Biochemist: What surface of the target does this binder cover?

Structural biologist: A patch of strands and neighbouring loops on a DUF1573 domain-containing protein from Flavobacterium. The binder is an 83-residue minibinder. All structures and binding changes here are computed, not measured.

Biochemist: The target sequence is MVAVATVLMSFSINSAISWKSDTVDVGEIPQGTPKMIEFTFKNTGDKEVIISSVKTSCGCTASDYTKEAIAPGKSGFVKATYNAAVKGNFTKTVTVTTNADETAKILTLKGNVI

The starting binder is SLMRVRPFKVTFKGRTYRGEIIVEDDRVIALADEPLKGSAEDMAALERAFDKFEEEAFPYRNDEKIFDKLVEELEKKVEKLGQ

Modelled complex:
Amino acid sequence: MVAVATVLMSFSINSAISWKSDTVDVGEIPQGTPKMIEFTFKNTGDKEVIISSVKTSCGCTASDYTKEAIAPGKSGFVKATYNAAVKGNFTKTVTVTTNADETAKILTLKGNVI
Amino acid sequence: SLMRVRPFKVTFKGRTYRGEIIVEDDRVIALADEPLKGSAEDMAALERAFDKFEEEAFPYRNDEKIFDKLVEELEKKVEKLGQ
Repeated sequence: MVAVATVLMSFSINSAISWKSDTVDVGEIPQGTPKMIEFTFKNTGDKEVIISSVKTSCGCTASDYTKEAIAPGKSGFVKATYNAAVKGNFTKTVTVTTNADETAKILTLKGNVI
Repeated sequence: SLMRVRPFKVTFKGRTYRGEIIVEDDRVIALADEPLKGSAEDMAALERAFDKFEEEAFPYRNDEKIFDKLVEELEKKVEKLGQ
């Protein structure tokens, strides 16, 4: 009698936070007109998520973000405004800290100021 | 470690701003705890200064003596822009 044991080792790296996109390319934007971008995520975990800090590259401002605790299955947001003051291609970062991850999430905004 | 964090502090138009520089294998990122406040011309000059720092500091990201000197130069440049 031959017993066959199948060991399934499935490593699911389950982030409690699922970002819709972590990079946004805004294409060409006019100089001197601020551009607002919204980053959204879903709480895919089983505990409330709280955004504790948002930090930005110079030229960007974290203009708003979800202040309330975000229940399982619900969404949160971070809004950043780029001032578009310097012509040319840009890459800016928005760093989001939550109670769900030890490491801050780095979000990227890029484009070209004309 | 794959990531190093170095605090920085700048004075601009009489106000102190704190932040951190994230050093990774492939990039250097300067982040402020809150946005520096100034005129539109100020904001353009500040953005150029921080961008230039990130570009110039990247080759020296693993040479702490040179890197620290470049951070000090950024801090001085930001203060001078506010005068």

How do they meet?

Structural biologist: The binder's third strand lies against target Lys55, Thr56, Thr93, Thr95 and Ile106. Its helix covers target Cys58, Tyr82, Val86 and Lys92.

Biochemist: Take E20Q with L46M. Binder Glu20, on the second strand, forms a salt bridge with target Lys55, and Leu46, on the helix, grazes target Cys58. Is this design worth pursuing?

Structural biologist: Not for binding, which is predicted to be about the same. Gln20 rests against Lys55 without the charge pairing, Met46 still grazes Cys58, and binder Leu31 picks up target Thr93. That salt bridge seems dispensable. The starting sequence remains the working design, the one we build on.

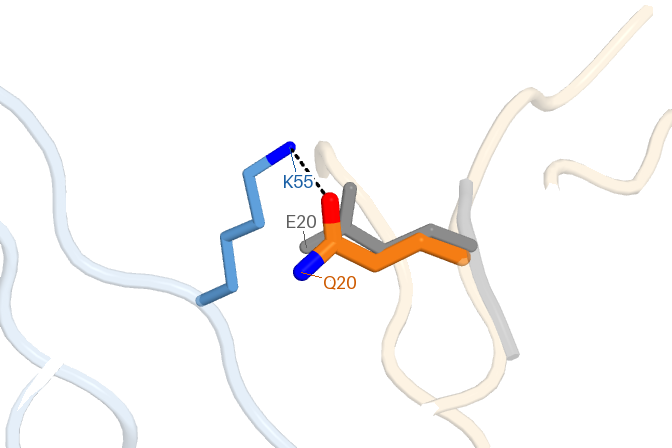
E20Q beside target Lys55, with the old side chain gray, the new one orange and target residues blue. Each close-up shows one of several predicted models, with close polar atoms joined by dashes; the discussion ignores those that don't recur across predictions.

Biochemist: Binder Leu31, on the third strand, sits against target Lys55, Thr56 and Thr95. Quick check on L31F: gain, loss or wash?

Structural biologist: A large predicted loss. No reliable bound arrangement emerges, so there are no new contacts to read. Perhaps the rigid ring is too bulky for a spot that accommodates leucine.

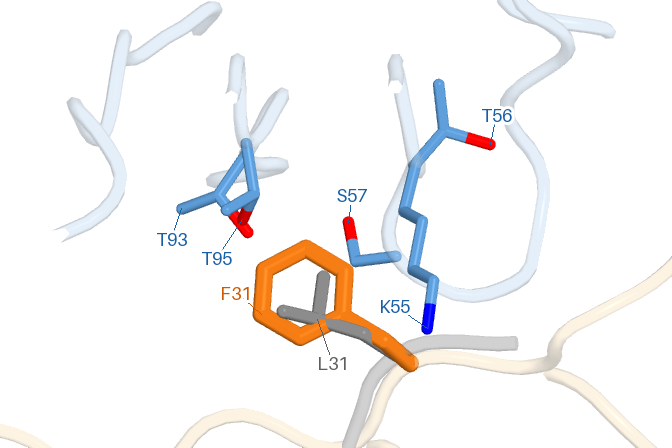
L31F with target Lys55, Thr56, Ser57, Thr93 and Thr95.

Biochemist: Ala40, on the binder's helix, has no consistent contact with the target. Verdict on A40F?

Structural biologist: Beneficial, in the prediction. Phe40 reaches Gly32 and Ala85 in the target's loops, while binder Ala44 gains target Ala85 and binder Leu31 gains target Thr93. Such small loop residues probably leave room for a ring to lie close and bury surface. This becomes the working design.

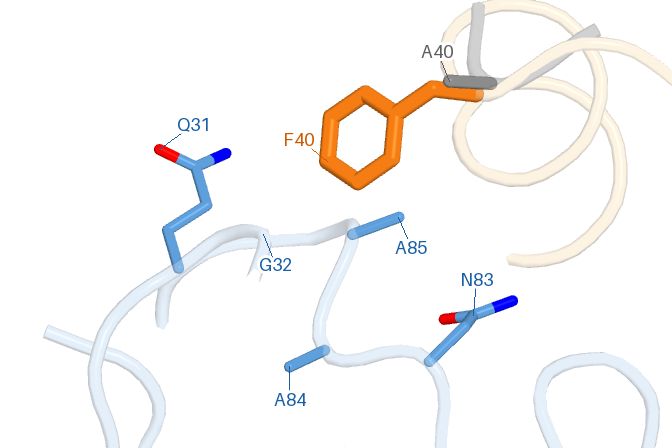
A40F with target Gln31, Gly32, Asn83, Ala84 and Ala85.

Biochemist: Binder Glu20 pairs with target Lys55, and Asp51, on the helix, with target Lys92. Is E20D with D51E worth pursuing?

Structural biologist: No, it is predicted to bind far worse. Both salt bridges survive and binder Phe40 adds target Gln31, though binder Glu47 loses target Cys58. Altered side-chain lengths may strain the fit, but the contacts don't explain so large a drop.

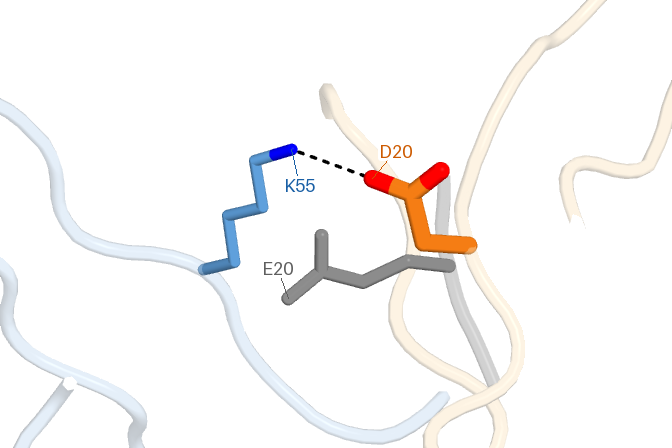
E20D beside target Lys55.

Biochemist: Leu2, in a loop at the binder's start, has no regular target partner. Is L2I a gain, a loss or a wash?

Structural biologist: A computed wash. Ile2 brushes target Thr103, and binder Arg27 comes off target Ile106. These look like peripheral changes, and the replacement isn't kept.

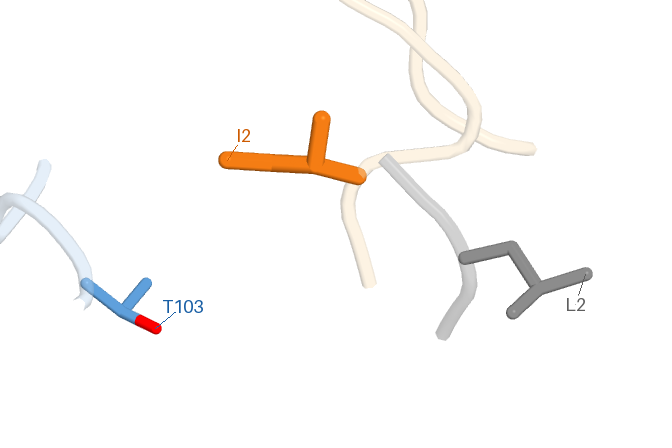
L2I near target Thr103, with the old binder laid onto the new pose.

Biochemist: Binder Phe40 covers target Gly32 and Ala85, while binder Leu46 skims target Cys58. Verdict on F40M with L46D?

Structural biologist: Detrimental, as modelled. Both new residues keep those contacts, and binder Glu47 shifts from target Cys58 to Gly59. Methionine may cover the loops less well than a ring, or aspartate, a poor helix former, may unsettle the helix. I can't separate the two.

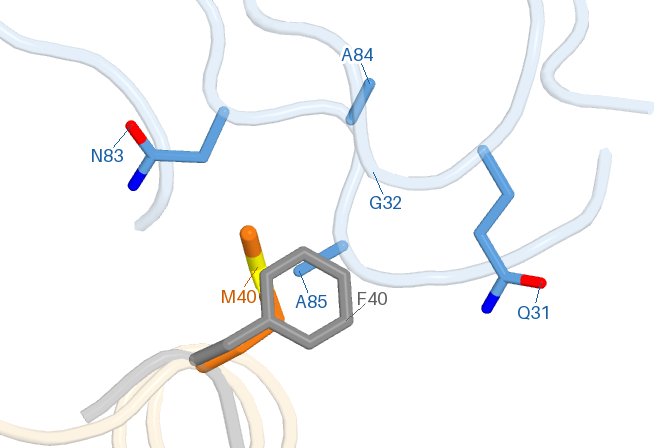
F40M with target Gly32, Ala85 and their neighbours.

Biochemist: Met3, on the binder's first strand, just reaches target Thr103. Binder Leu31 now contacts target Lys55, Thr56, Thr93 and Thr95. Is M3F with L31Y worth pursuing?

Structural biologist: No, expected binding is far worse. Phe3 remains marginal. Tyr31 adds target Ser57 and hydrogen bonds to Thr93 and Thr95, but binder Ala32 loses its backbone hydrogen bond to target Thr56, and binder Arg27 leaves target Ile106. Together with L31F, this suggests that a ring here disturbs the strand pairing, whatever contacts it adds.

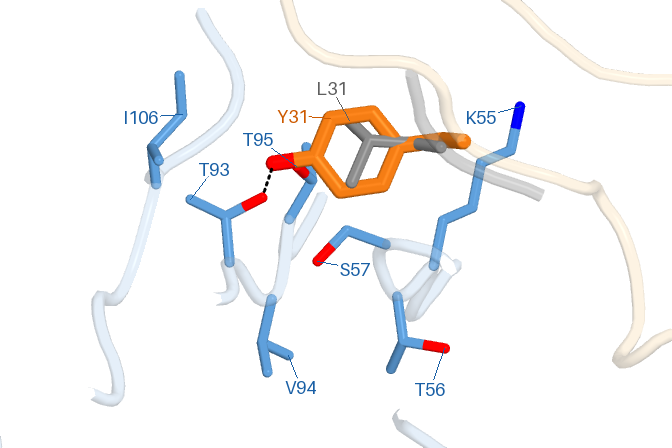
L31Y with target Lys55, Thr56, Ser57, Thr93 and Thr95.

Biochemist: Glu47, on the binder's helix, lies against target Cys58 and Val86, hydrogen bonds to Tyr82 and forms a salt bridge with Lys92. E47K: gain, loss or wash?

Structural biologist: A large predicted loss, with no dependable placement of the binder. Reversing the charge would put a positive group beside target Lys92, probably turning attraction into repulsion.

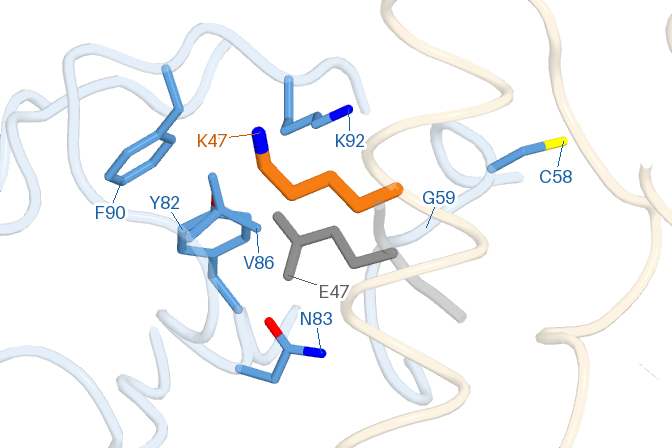
E47K with target Cys58, Tyr82, Val86 and Lys92.

Biochemist: Arg27, on the binder's third strand, leans on target Ile106, and binder Phe40 on target Gly32 and Ala85. Verdict on R27H with F40A?

Structural biologist: Strongly detrimental, by prediction. His27 hardly reaches Ile106, and Ala40 has no lasting hold on the loops. Since A40F helps on its own, removing the ring probably accounts for some of this, though histidine may contribute.

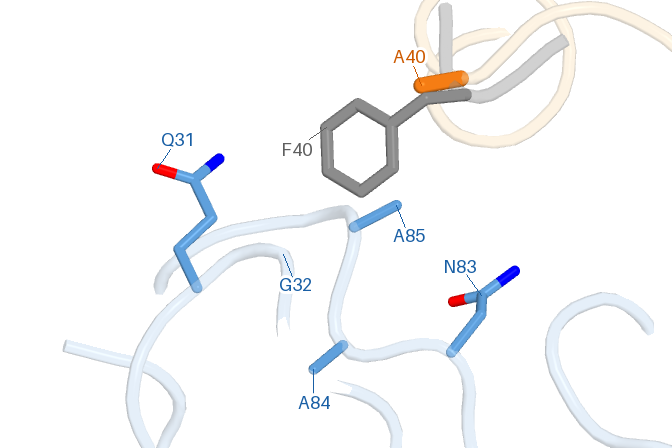
F40A with target Gly32, Ala85 and their neighbours.

Biochemist: Arg15, on the binder's second strand, has no stable target contact. Ala32, on the third, makes that backbone hydrogen bond with target Thr56. Is R15K with A32F worth pursuing?

Structural biologist: Yes, it is predicted to bind better. Phe32 keeps the backbone bond and lays its ring against target Cys58, while Lys15 stays out of the interface. The added nonpolar contact is a plausible reason, but neither replacement is tested alone. Both join the working design.

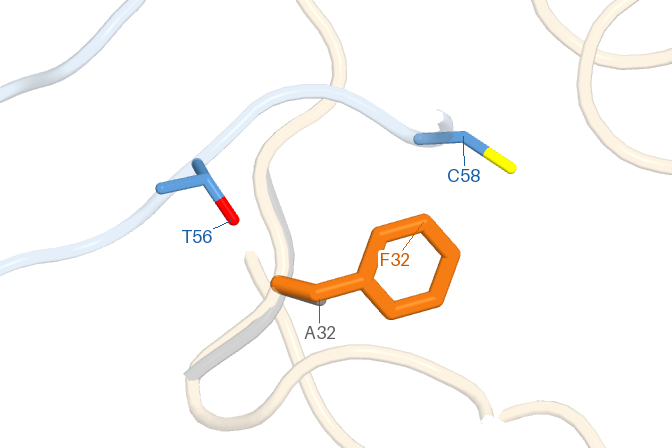
A32F with target Thr56 and Cys58.

Biochemist: Binder Leu2 still lacks a steady partner. Quick check on L2I in this background: gain, loss or wash?

Structural biologist: A predicted wash again. Ile2 lightly touches target Thr103 and Ile106, while binder Arg27 loses Ile106. Reshaping this small greasy side chain seems to matter little, so Leu2 stays.

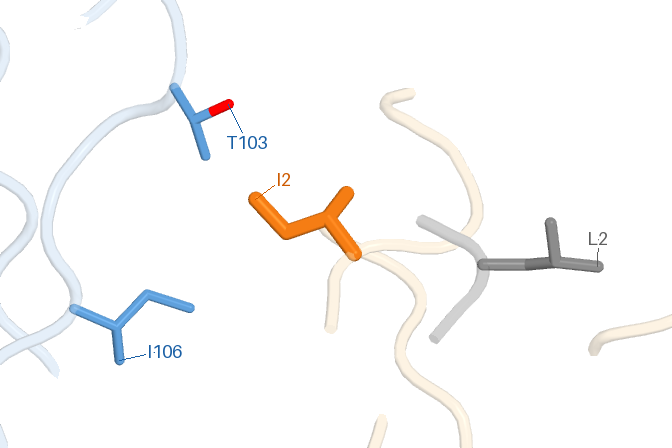
L2I near target Thr103 and Ile106, with the old binder laid onto the new pose.

Biochemist: Binder Glu47 bonds with target Tyr82 and Lys92, and Phe50, a helical turn away, rests on target Cys58. Verdict on E47R with F50I?

Structural biologist: Strongly detrimental in the prediction, and the complex is too uncertain to describe. Arginine probably meets the same charge conflict as lysine, although losing the Phe50 ring could also matter.

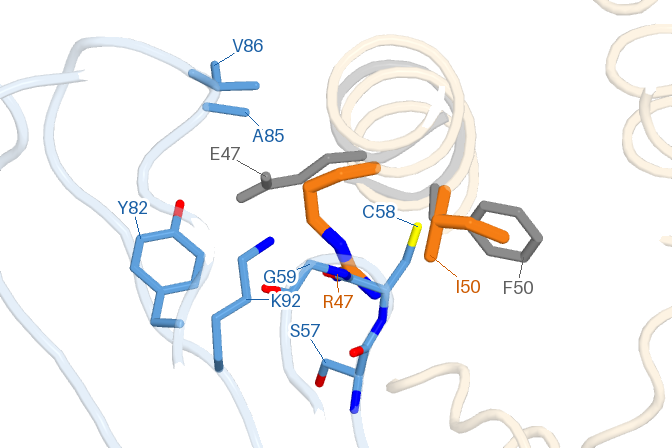
E47R and F50I near target Cys58, Tyr82 and Lys92, with the variant laid onto the earlier design's pose.

Biochemist: E47M puts a neutral side chain in place of that same partner of target Tyr82 and Lys92. Is it worth pursuing?

Structural biologist: No, modelled binding is far worse. Met47 fits against target Cys58, Gly59, Tyr82, Asn83 and Val86, but the hydrogen bond and salt bridge are gone. Binder Leu36 gains target Cys58, and binder Leu31 loses target Thr93. Avoiding a positive charge apparently isn't enough: the site seems to want the carboxylate.

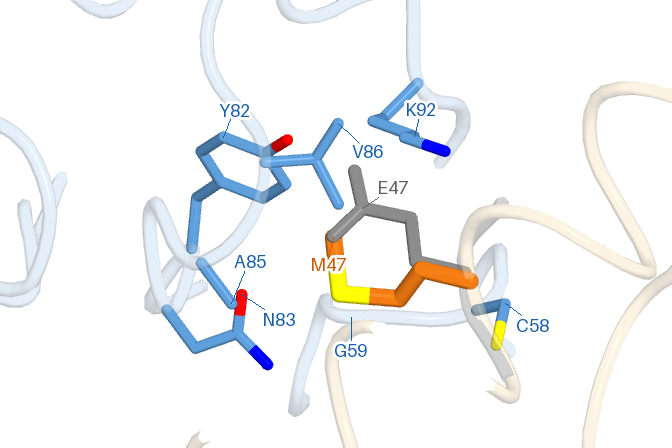
E47M with target Cys58, Gly59, Tyr82, Asn83, Val86 and Lys92.

Biochemist: Binder Arg27 contacts target Ile106, and binder Phe32 meets target Thr56 and Cys58. R27Y with F32S: gain, loss or wash?

Structural biologist: A predicted loss. Tyr27 keeps Ile106, and Ser32 keeps the backbone bond but gives up Cys58. Binder Glu47 adds target Gly59. That fits a useful ring at position 32, though the tyrosine may share the blame.

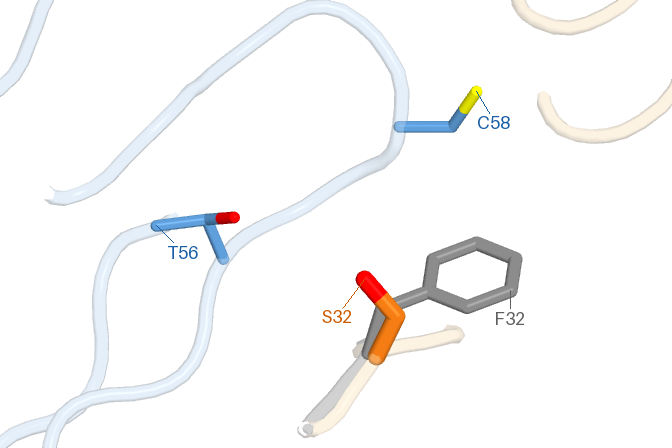
F32S with target Thr56 and Cys58.

Biochemist: With Phe32 in the working design, binder Glu47 still engages target Tyr82 and Lys92. Verdict on E47K here?

Structural biologist: Strongly detrimental again, as computed, with no trustworthy bound structure. The improved background apparently can't offset placing a lysine next to target Lys92.

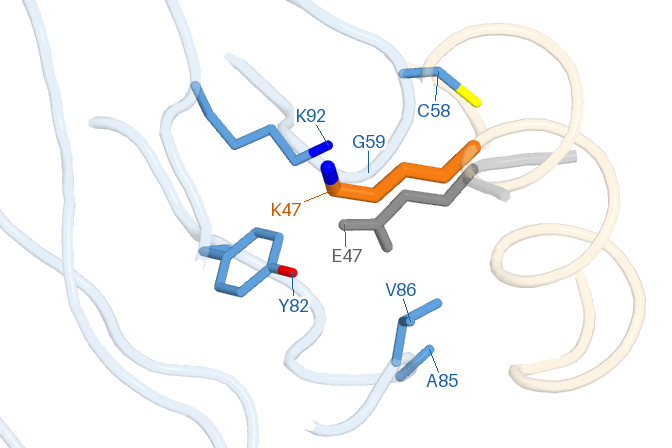
E47K near target Tyr82, Val86 and Lys92, with the variant laid onto the earlier design's pose.

Biochemist: Ile29, on the binder's third strand, sits on target Thr93, and binder Asp51 pairs with target Lys92. Is I29Y with D51W worth pursuing?

Structural biologist: No, it is expected to bind far worse. Tyr29 keeps Thr93, while Trp51 trades the salt bridge for contact with target Val86, Asn89 and Phe90. Binder Leu36 gains target Cys58, but binder Arg27 and Ala44 lose target Ile106 and Ala85, respectively. The missing charge, or the bulk of either ring, could be responsible.

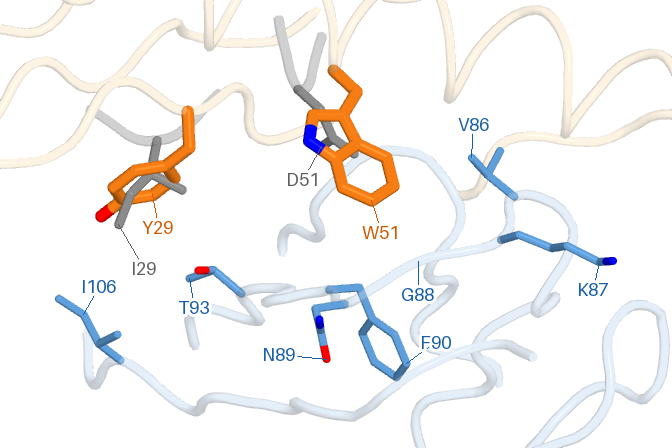
D51W and I29Y with target Val86, Asn89, Phe90, Thr93 and Ile106.

Biochemist: Neither Phe8, on the binder's first strand, nor Glu55, on its helix, consistently touches the target. F8W with E55K: gain, loss or wash?

Structural biologist: A predicted gain, so both enter the working design. Neither new residue makes steady target contact. Binder Arg27 loses target Ile106, and binder Phe32 and Glu47 both lose target Cys58. The contacts don't explain this improvement; an effect on the binder's own fold is only a guess.

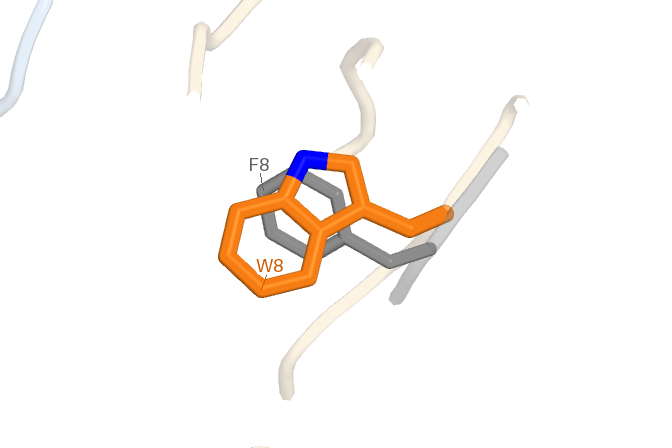
F8W, with no target residue close enough to be drawn.

Biochemist: Asp33, in a binder loop, forms a salt bridge with target Lys55, and binder Glu47 holds target Tyr82, Val86 and Lys92. Verdict on D33A with E47Y?

Structural biologist: Strongly detrimental, by prediction, and the binder has no clear position on the target. Each replacement removes an acid that faces a lysine. The other results at position 47 make Glu47 a likely factor, but Asp33's share is unknown.

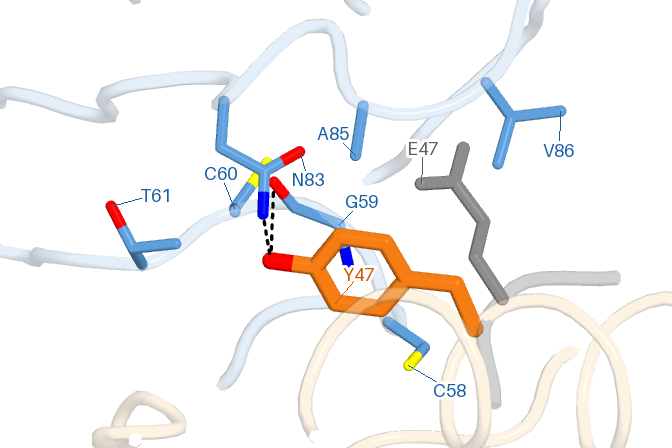
E47Y with target Cys58, Gly59, Asn83, Ala85 and Val86.

Biochemist: Which design comes out best overall?

Structural biologist: The one carrying F8W, R15K, A32F, A40F and E55K. It is predicted to bind far better than the start, with a confidently modelled interface. Its sequence is SLMRVRPWKVTFKGKTYRGEIIVEDDRVIALFDEPLKGSFEDMAALERAFDKFEKEAFPYRNDEKIFDKLVEELEKKVEKLGQ

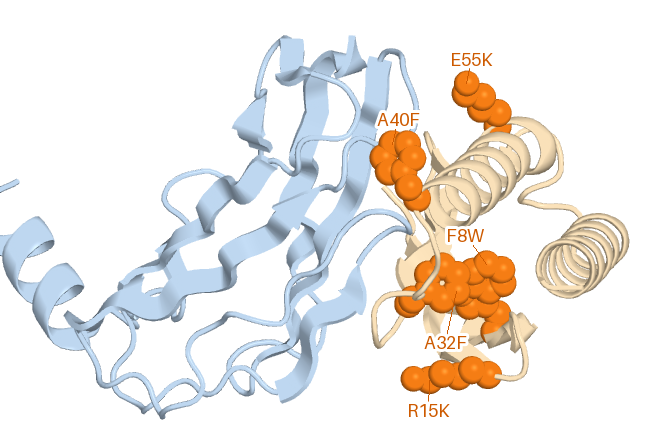
The whole final complex, with the target pale blue, the binder pale orange and side chains that differ from the start as orange spheres.

Biochemist: So what does this target want from a binder?

Structural biologist: Most clearly, the predictions favor glutamate at binder position 47, bonding with target Tyr82 and Lys92. Nearby, binder Asp51 shares that lysine and binder Phe50 covers target Cys58, though neither is tested alone. They also favor phenylalanine at position 40, over target Gly32 and Ala85.

Along the binder's third strand, they favor leucine at 31 and an intact backbone hydrogen bond from position 32 to target Thr56. Phenylalanine at 32 may help, although its contact with target Cys58 is absent from the final complex. Just beyond, binder Asp33 supplies the salt bridge to target Lys55.

They argue against aromatic rings at 31, against giving up the ring at 40, and against exchanging the acid at 47 for a positive or nonpolar side chain. Extra contacts on this surface don't appear to make up for losing the polar bonds to target Thr56, Tyr82 and Lys92.